Researcher: The target is copper resistance protein CopZ from Gemmatimonadota.

Target sequence: MERITLKVSGMSCGHCVQAVRKAITAVEGATLEQLAIGSATVAYDPSRTTVGALIEAVGDAGYDAQEVT

Starting antibody Fv, numbered sequentially along each chain: VH: QVQLVQSGAEVKKPGSSVKVSCKASGGSFDASRVSWVRQAPGQGLEWMGWIVPISGKTNYAQKFQGRVIITADESSNTAYMELNSLKSEDTAVYYCAKRVREYVYSNGKYVYVTYTIWGQGTMVTVSS VL: DIVLTQTPLSLPVSLGDQASISCRSSQSLLDSNGDTYLHWYLQKPGQSPKLLIYKASNRASGVPDRFSGSGSGTDFTLKISRVEAEDLGVYFCSQTLPNRAETFGAGTKLELK

Predicted starting complex, target first:
């Protein structure tokens, strides 16, 4: 399990938070650890998924995400 | 397996509005966006916009900004596209579509695939 | 908006021929995440578009291996190694670069000579 933090642009309301939560929890091999306005912390299994897939899932929910070291 | 089922064909007069529905069956939209794409007879595909049903967030193509309203009702698993001030050029088949994730055997991972699930299309004819 | 230019617009073939369709983008379709957001669809008369290739070179589930996609950046090619009757129809390239308006090429009609 590796851990990353995503900076998520455009999160300003409860519906935004719910959409991002649902998007990340749908990714196989990922566990959402923390979610706040503008930020998500995700634990993931690099043999099952990638940071790119997590960013794309958030993008499919309509928000821009990028990895923060 | 999610399927997208659209409302039936419509005949409209210029200046009126049309609202096409797209219902997810056998599942839900989840957190992902639903896009609307149209195709005039004998012509190519044209992206109109998308909605994320869970949040209501939308993005419209500039050509349709101000005339299109895309909405969703998460409780009924239905998205809607309303096009106002219809003209004869709006005669087209209107499709809804959504992305899926697929398992890629070569690397053992799920990846997002672009629009794989399409509705059957809704013919809208605008004539006087 | 990103413009996708397909060539040719019409491609007459005989069954068994190799076919090649080009799509050129006005801007790079390579995203910072390393993926290239160029896709190919086939549409048969009276049907919805069917995804063939996603992210430049990946065949969608159930698509025969006679279809292949290649290219990078702005220049992309769809190849059919041996055309079958079921392959006839209109082919579209499409781009879905994140945070951009999505666009389609004008289409290439694959038809019998």

Modeller: All structures and binding outcomes here come from computation, not from measurement.

Researcher: The first design combines H:D30->G, H:S55->D and H:Y112->R, with H: marking the heavy chain, L: the light chain and no prefix the target. H:D30 has no lasting contact, H:S55 rests on H15, and H:Y112 lies against E56, A57 and D60. What happens?

Modeller: The combination is predicted to boost binding and becomes the current lead. H:G30 stays out of contact, H:D55 touches H15 and A19 and hydrogen-bonds to Y63, and H:R112 meets A53. The pose shifts, and H:R101 trades a hydrogen bond to the A26 backbone for salt bridges with E56 and D60. Better charge pairing may help, but no single edit can take the credit.

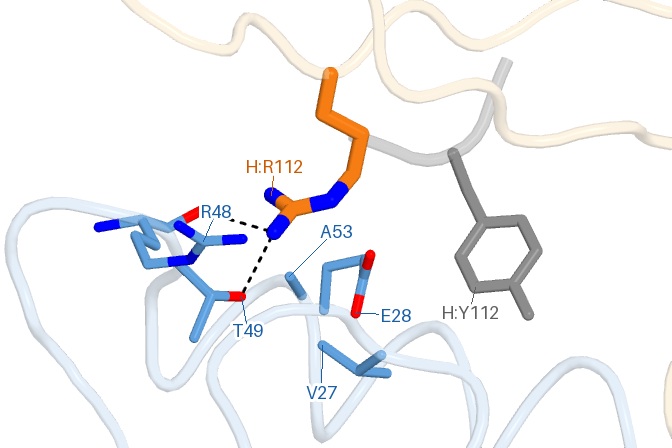
H:Y112->R near V27, E28, R48, T49 and A53, with the old side chain in gray, the new one in orange and target residues in blue. In every panel, a dashed line is a polar contact in that particular model; the description keeps to bonds found in a majority of the models.

Researcher: What about H:R112->T, in CDR-H3, where the arginine leans on A53?

Modeller: It is predicted to diminish binding sharply, and no reliable pose emerges. Threonine may be too short to reach the target.

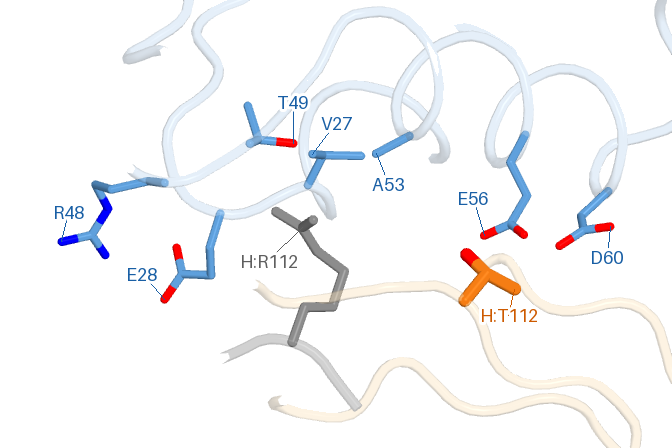
H:R112->T, with target residues including E28, A53 and E56.

Researcher: H:A31 in CDR-H1 sits against K22 and A23. How does H:A31->Y fare?

Modeller: Predicted binding diminishes, and the placement is uncertain. The alanine lies close to a target helix, probably leaving little room for a ring.

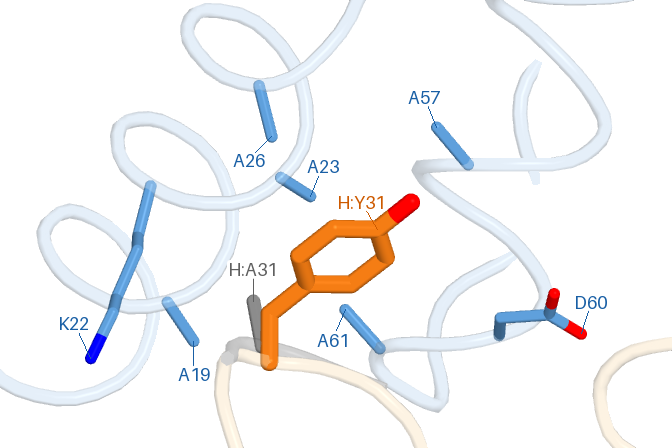
H:A31->Y beside A19, K22, A23 and A26.

Researcher: L:Y37 in CDR-L1 presses against E56 and hydrogen-bonds to it. What does L:Y37->H do?

Modeller: That edit is predicted to diminish binding greatly, with no dependable pose. Histidine can donate a hydrogen bond, but likely falls short of where the tyrosine hydroxyl reaches.

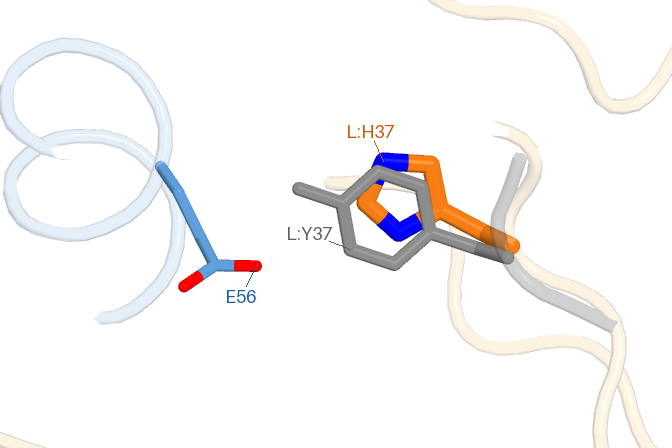
L:Y37->H beside E56.

Researcher: Take L:D31->G, L:N33->T and L:N99->L together. L:D31 grazes I55, and L:N33 contacts G52 and I55. L:N99, in CDR-L3, lies along G59, G62, Y63 and D64, hydrogen-bonding to D64 and the backbones of both glycines.

Modeller: Together they are predicted to diminish binding severely, and the complex cannot be placed with confidence. Leucine cannot form asparagine's side-chain hydrogen bonds, a plausible cause, though the other two edits may contribute.

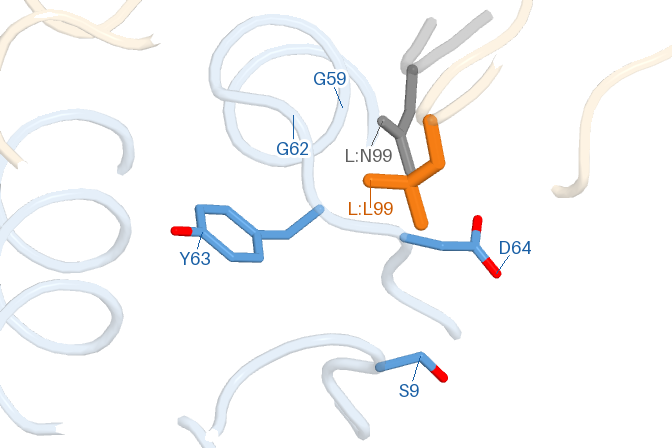
L:N99->L among G59, G62, Y63 and D64.

Researcher: And L:Y37->R, replacing the tyrosine that bonds to E56?

Modeller: Binding is predicted to diminish steeply, without a trustworthy pose. Arginine could pair with glutamate in principle, so this position seems to need tyrosine's shape more than a positive charge.

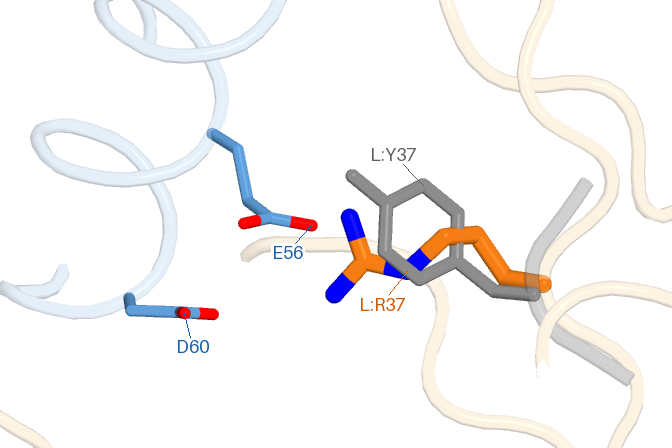
L:Y37->R near E56 and D60.

Researcher: H:V52 in CDR-H2 nestles against A61. What comes of H:V52->I?

Modeller: One extra carbon is predicted to diminish binding drastically, leaving the pose unresolved. The fit against A61 may already be tight.

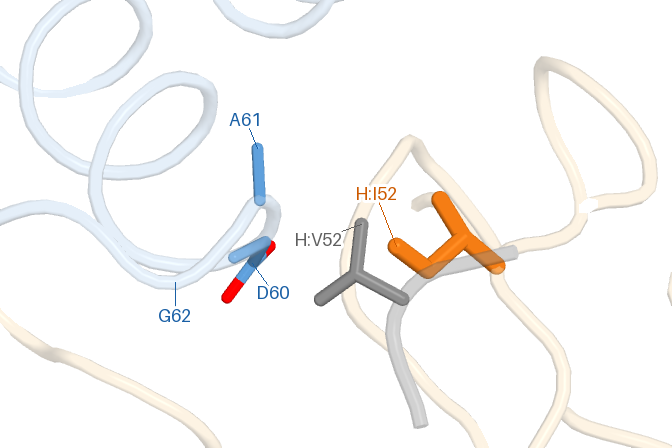
H:V52->I beside D60, A61 and G62.

Researcher: How does L:Y37->I change things at the E56 contact?

Modeller: It too is predicted to diminish binding heavily, and no convincing pose appears. Isoleucine has neither ring nor hydroxyl, and presumably offers the carboxylate a poor neighbour.

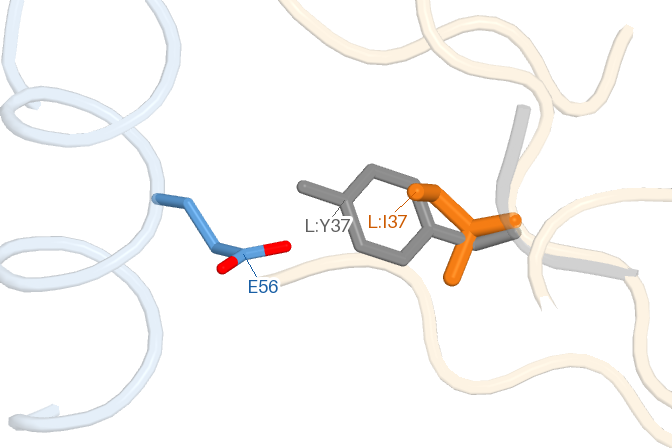
L:Y37->I beside E56.

Researcher: Suppose the valine on A61 changes by H:V52->L.

Modeller: Again the edit is predicted to diminish binding sharply, with an unsettled pose. Both larger isomers fare badly, which suggests a limit on size wherever the branch falls.

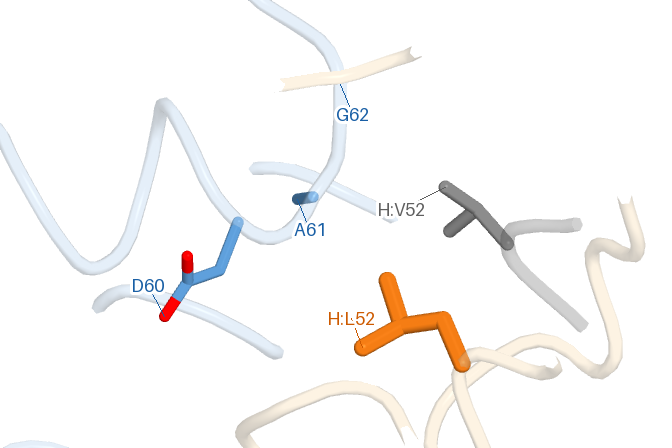
H:V52->L beside D60, A61 and G62.

Researcher: In the current lead, H:R33 of CDR-H1 forms a backbone-to-backbone hydrogen bond with D60. What about H:R33->S?

Modeller: The prediction is greatly diminished binding and no firm pose. Serine could keep a backbone bond, so that contact doesn't explain it. Positive charge near D60 may matter, since this arginine forms a salt bridge with it in the starting design.

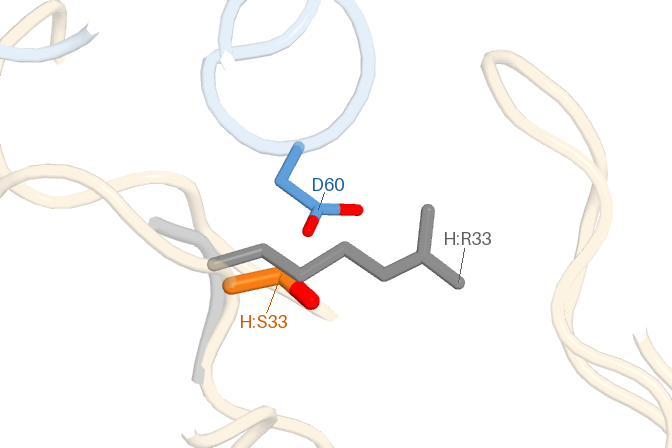
H:R33->S beside D60.

Researcher: H:I54 in CDR-H2 covers Q18, A19 and K22. Does H:I54->L make a difference?

Modeller: It is predicted to diminish binding. Leucine retains only K22, and although H:R99 gains a salt bridge with E56, isoleucine's branching apparently suits this helix face better.

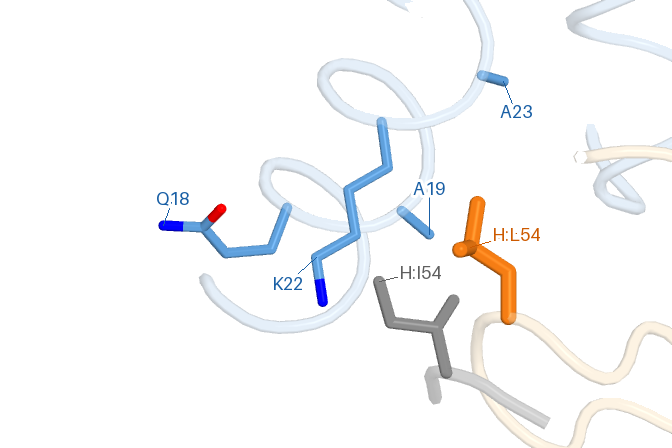
H:I54->L against Q18, A19, K22 and A23.

Researcher: Consider H:A31->F, H:Y110->F and L:Y37->T. The old residues respectively contact K22 and A23, brush R48, and bond to E56.

Modeller: This design is predicted to diminish binding markedly and yields no credible pose. A ring at H:31 and the loss of L:Y37 are each unfavourable in other designs, so H:Y110->F cannot be judged.

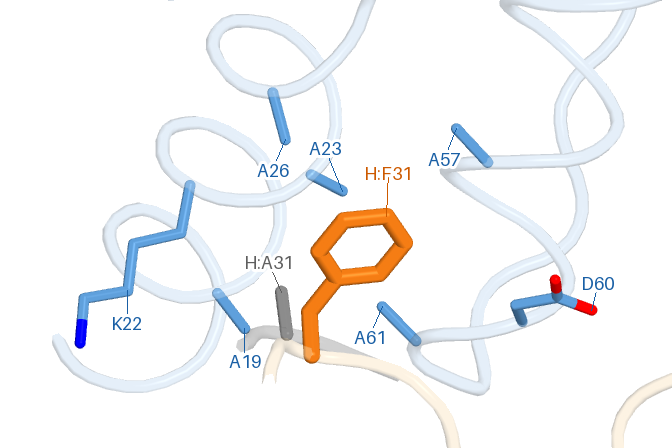
H:A31->F beside A19, K22, A23 and A26.

Researcher: L:D31 in CDR-L1 only skims I55. What happens with L:D31->W?

Modeller: Tryptophan is predicted to boost binding greatly, and this becomes the current lead. It lies against D64, while L:N33 gains a hydrogen bond to the G52 backbone and H:D55 loses touch with A19. The broad ring probably adds buried surface, and removing a negative charge near an acidic region may also help.

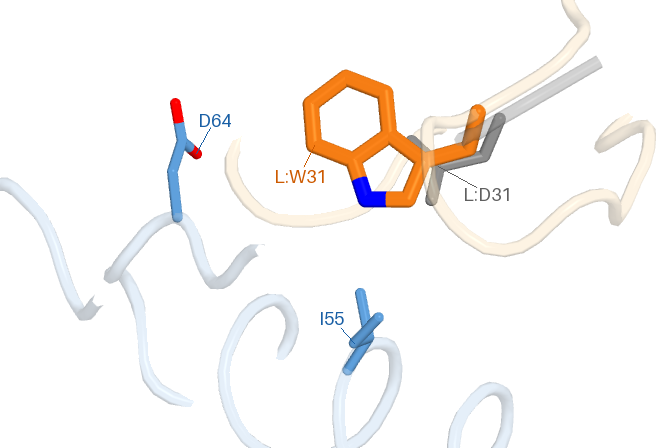
L:D31->W near I55 and D64.

Researcher: L:R100 in CDR-L3 forms a salt bridge with D64. How about L:R100->K?

Modeller: Though the charge is kept, binding is predicted to diminish sharply. Lysine makes no lasting target contact, so the bridge likely depends on arginine's reach and forked tip.

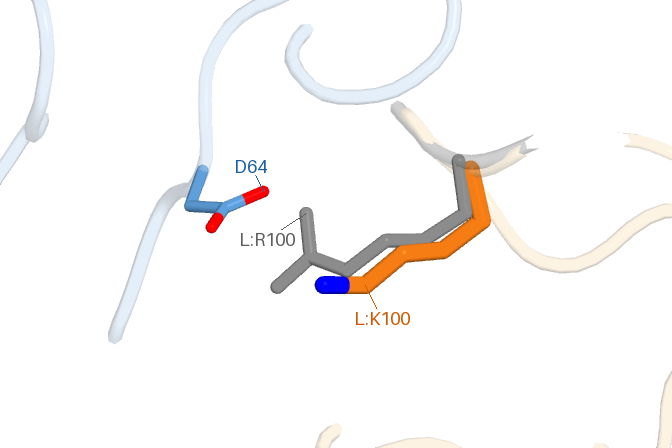
L:R100->K near D64.

Researcher: H:R112->Y restores the starting residue where arginine touches A53. What follows?

Modeller: Predicted binding is essentially unchanged, and the current lead keeps arginine. Tyrosine lightly brushes A26, V27, R48 and T49. Given the threonine result, size may count for more than charge here.

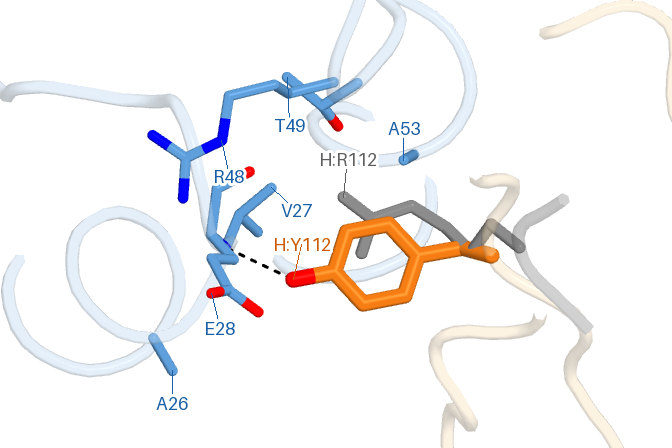
H:R112->Y among A26, V27, E28, R48, T49 and A53.

Researcher: What does H:A31->N do at the contact with K22 and A23?

Modeller: It is predicted to diminish binding. Asparagine keeps both contacts and hydrogen-bonds to the K22 backbone, and H:R33 gains a salt bridge with D60, but H:I54 loses Q18. Even modest added bulk may disturb the neighbouring packing.

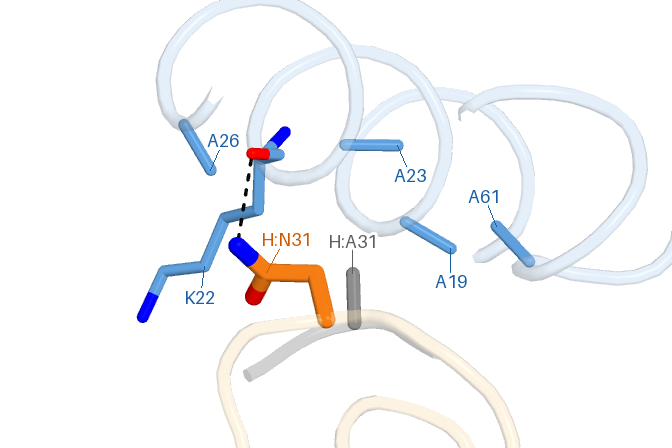
H:A31->N beside A19, K22, A23 and A26.

Researcher: Now take H:R112->H, L:Y37->N and L:R100->L, whose old residues engage A53, E56 and D64 respectively.

Modeller: The set is predicted to diminish binding substantially. H:H112 touches V27, E28 and A53 and hydrogen-bonds to T49 and the E28 backbone, but neither new light-chain residue holds a target contact. Other bonds rearrange, with L:N99 losing its backbone bond to G59. The two lost light-chain anchors probably outweigh any gains, though the edits can't be separated.

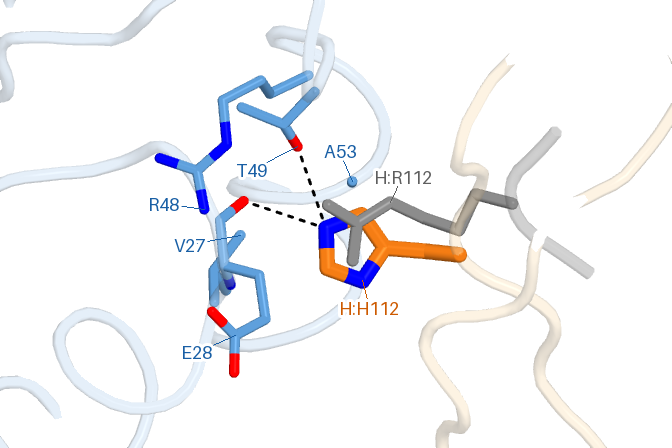
H:R112->H among V27, E28, R48, T49 and A53.

Researcher: H:T114 in CDR-H3 makes only glancing contact with E56. What about H:T114->S?

Modeller: Serine is predicted to boost binding, giving a new current lead. It hydrogen-bonds to E56, perhaps because the hydroxyl turns more freely without the methyl group. H:R33 takes over a salt bridge with D60 from H:R101, and H:R112 leaves A53.

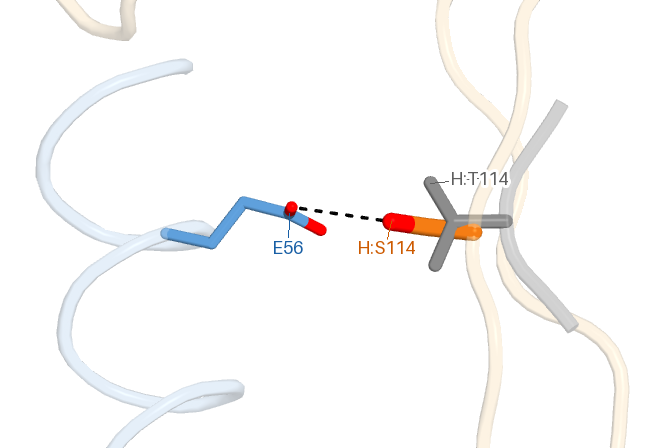
H:T114->S beside E56.

Researcher: Which design is best overall?

Modeller: That one, carrying H:D30->G, H:S55->D, H:Y112->R, H:T114->S and L:D31->W. It has a confidently modelled interface and is predicted to boost binding greatly over the start.

Final sequence: VH: QVQLVQSGAEVKKPGSSVKVSCKASGGSFGASRVSWVRQAPGQGLEWMGWIVPIDGKTNYAQKFQGRVIITADESSNTAYMELNSLKSEDTAVYYCAKRVREYVYSNGKYVRVSYTIWGQGTMVTVSS VL: DIVLTQTPLSLPVSLGDQASISCRSSQSLLWSNGDTYLHWYLQKPGQSPKLLIYKASNRASGVPDRFSGSGSGTDFTLKISRVEAEDLGVYFCSQTLPNRAETFGAGTKLELK

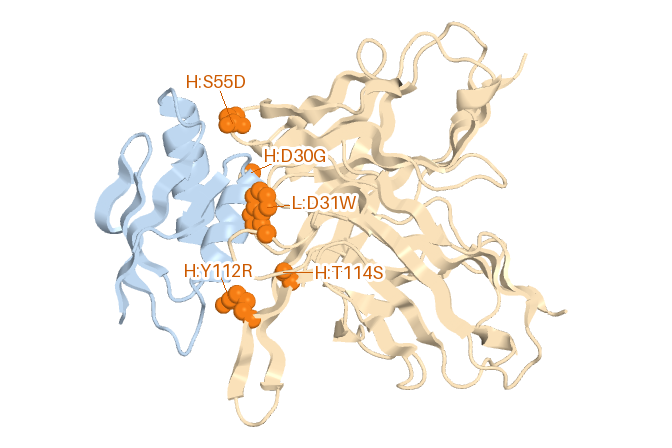
The whole final complex, with the target in pale blue, the binder in pale orange and the changed side chains as orange spheres.

Researcher: So what does this target want from a binder?

Modeller: The predictions favor cationic and hydrogen-bonding partners for three acidic residues. E56 takes salt bridges from H:R99, H:R101 and L:K55, and hydrogen bonds from L:Y37 and H:S114. D60 pairs with H:R33 and H:R99. D64 meets arginine at L:100, a broad ring at L:31 and the amide of L:N99, a residue that also bonds to the backbone at G59 and G62.

Nearby, they favor closely fitted nonpolar side chains: alanine at H:31 against K22 and A23, valine at H:52 on A61, and isoleucine at H:54 across Q18, A19 and K22. H:112 accepts a large residue, either tyrosine or arginine, which pairs with E28 in the final model.

They argue against enlarging H:A31 or H:V52, shrinking H:R33 or H:R112, and replacing L:Y37. Even conservative swaps at H:I54 and L:R100 are predicted to diminish binding, whereas the two single edits predicted to boost it both fall where the old residue had only a faint contact.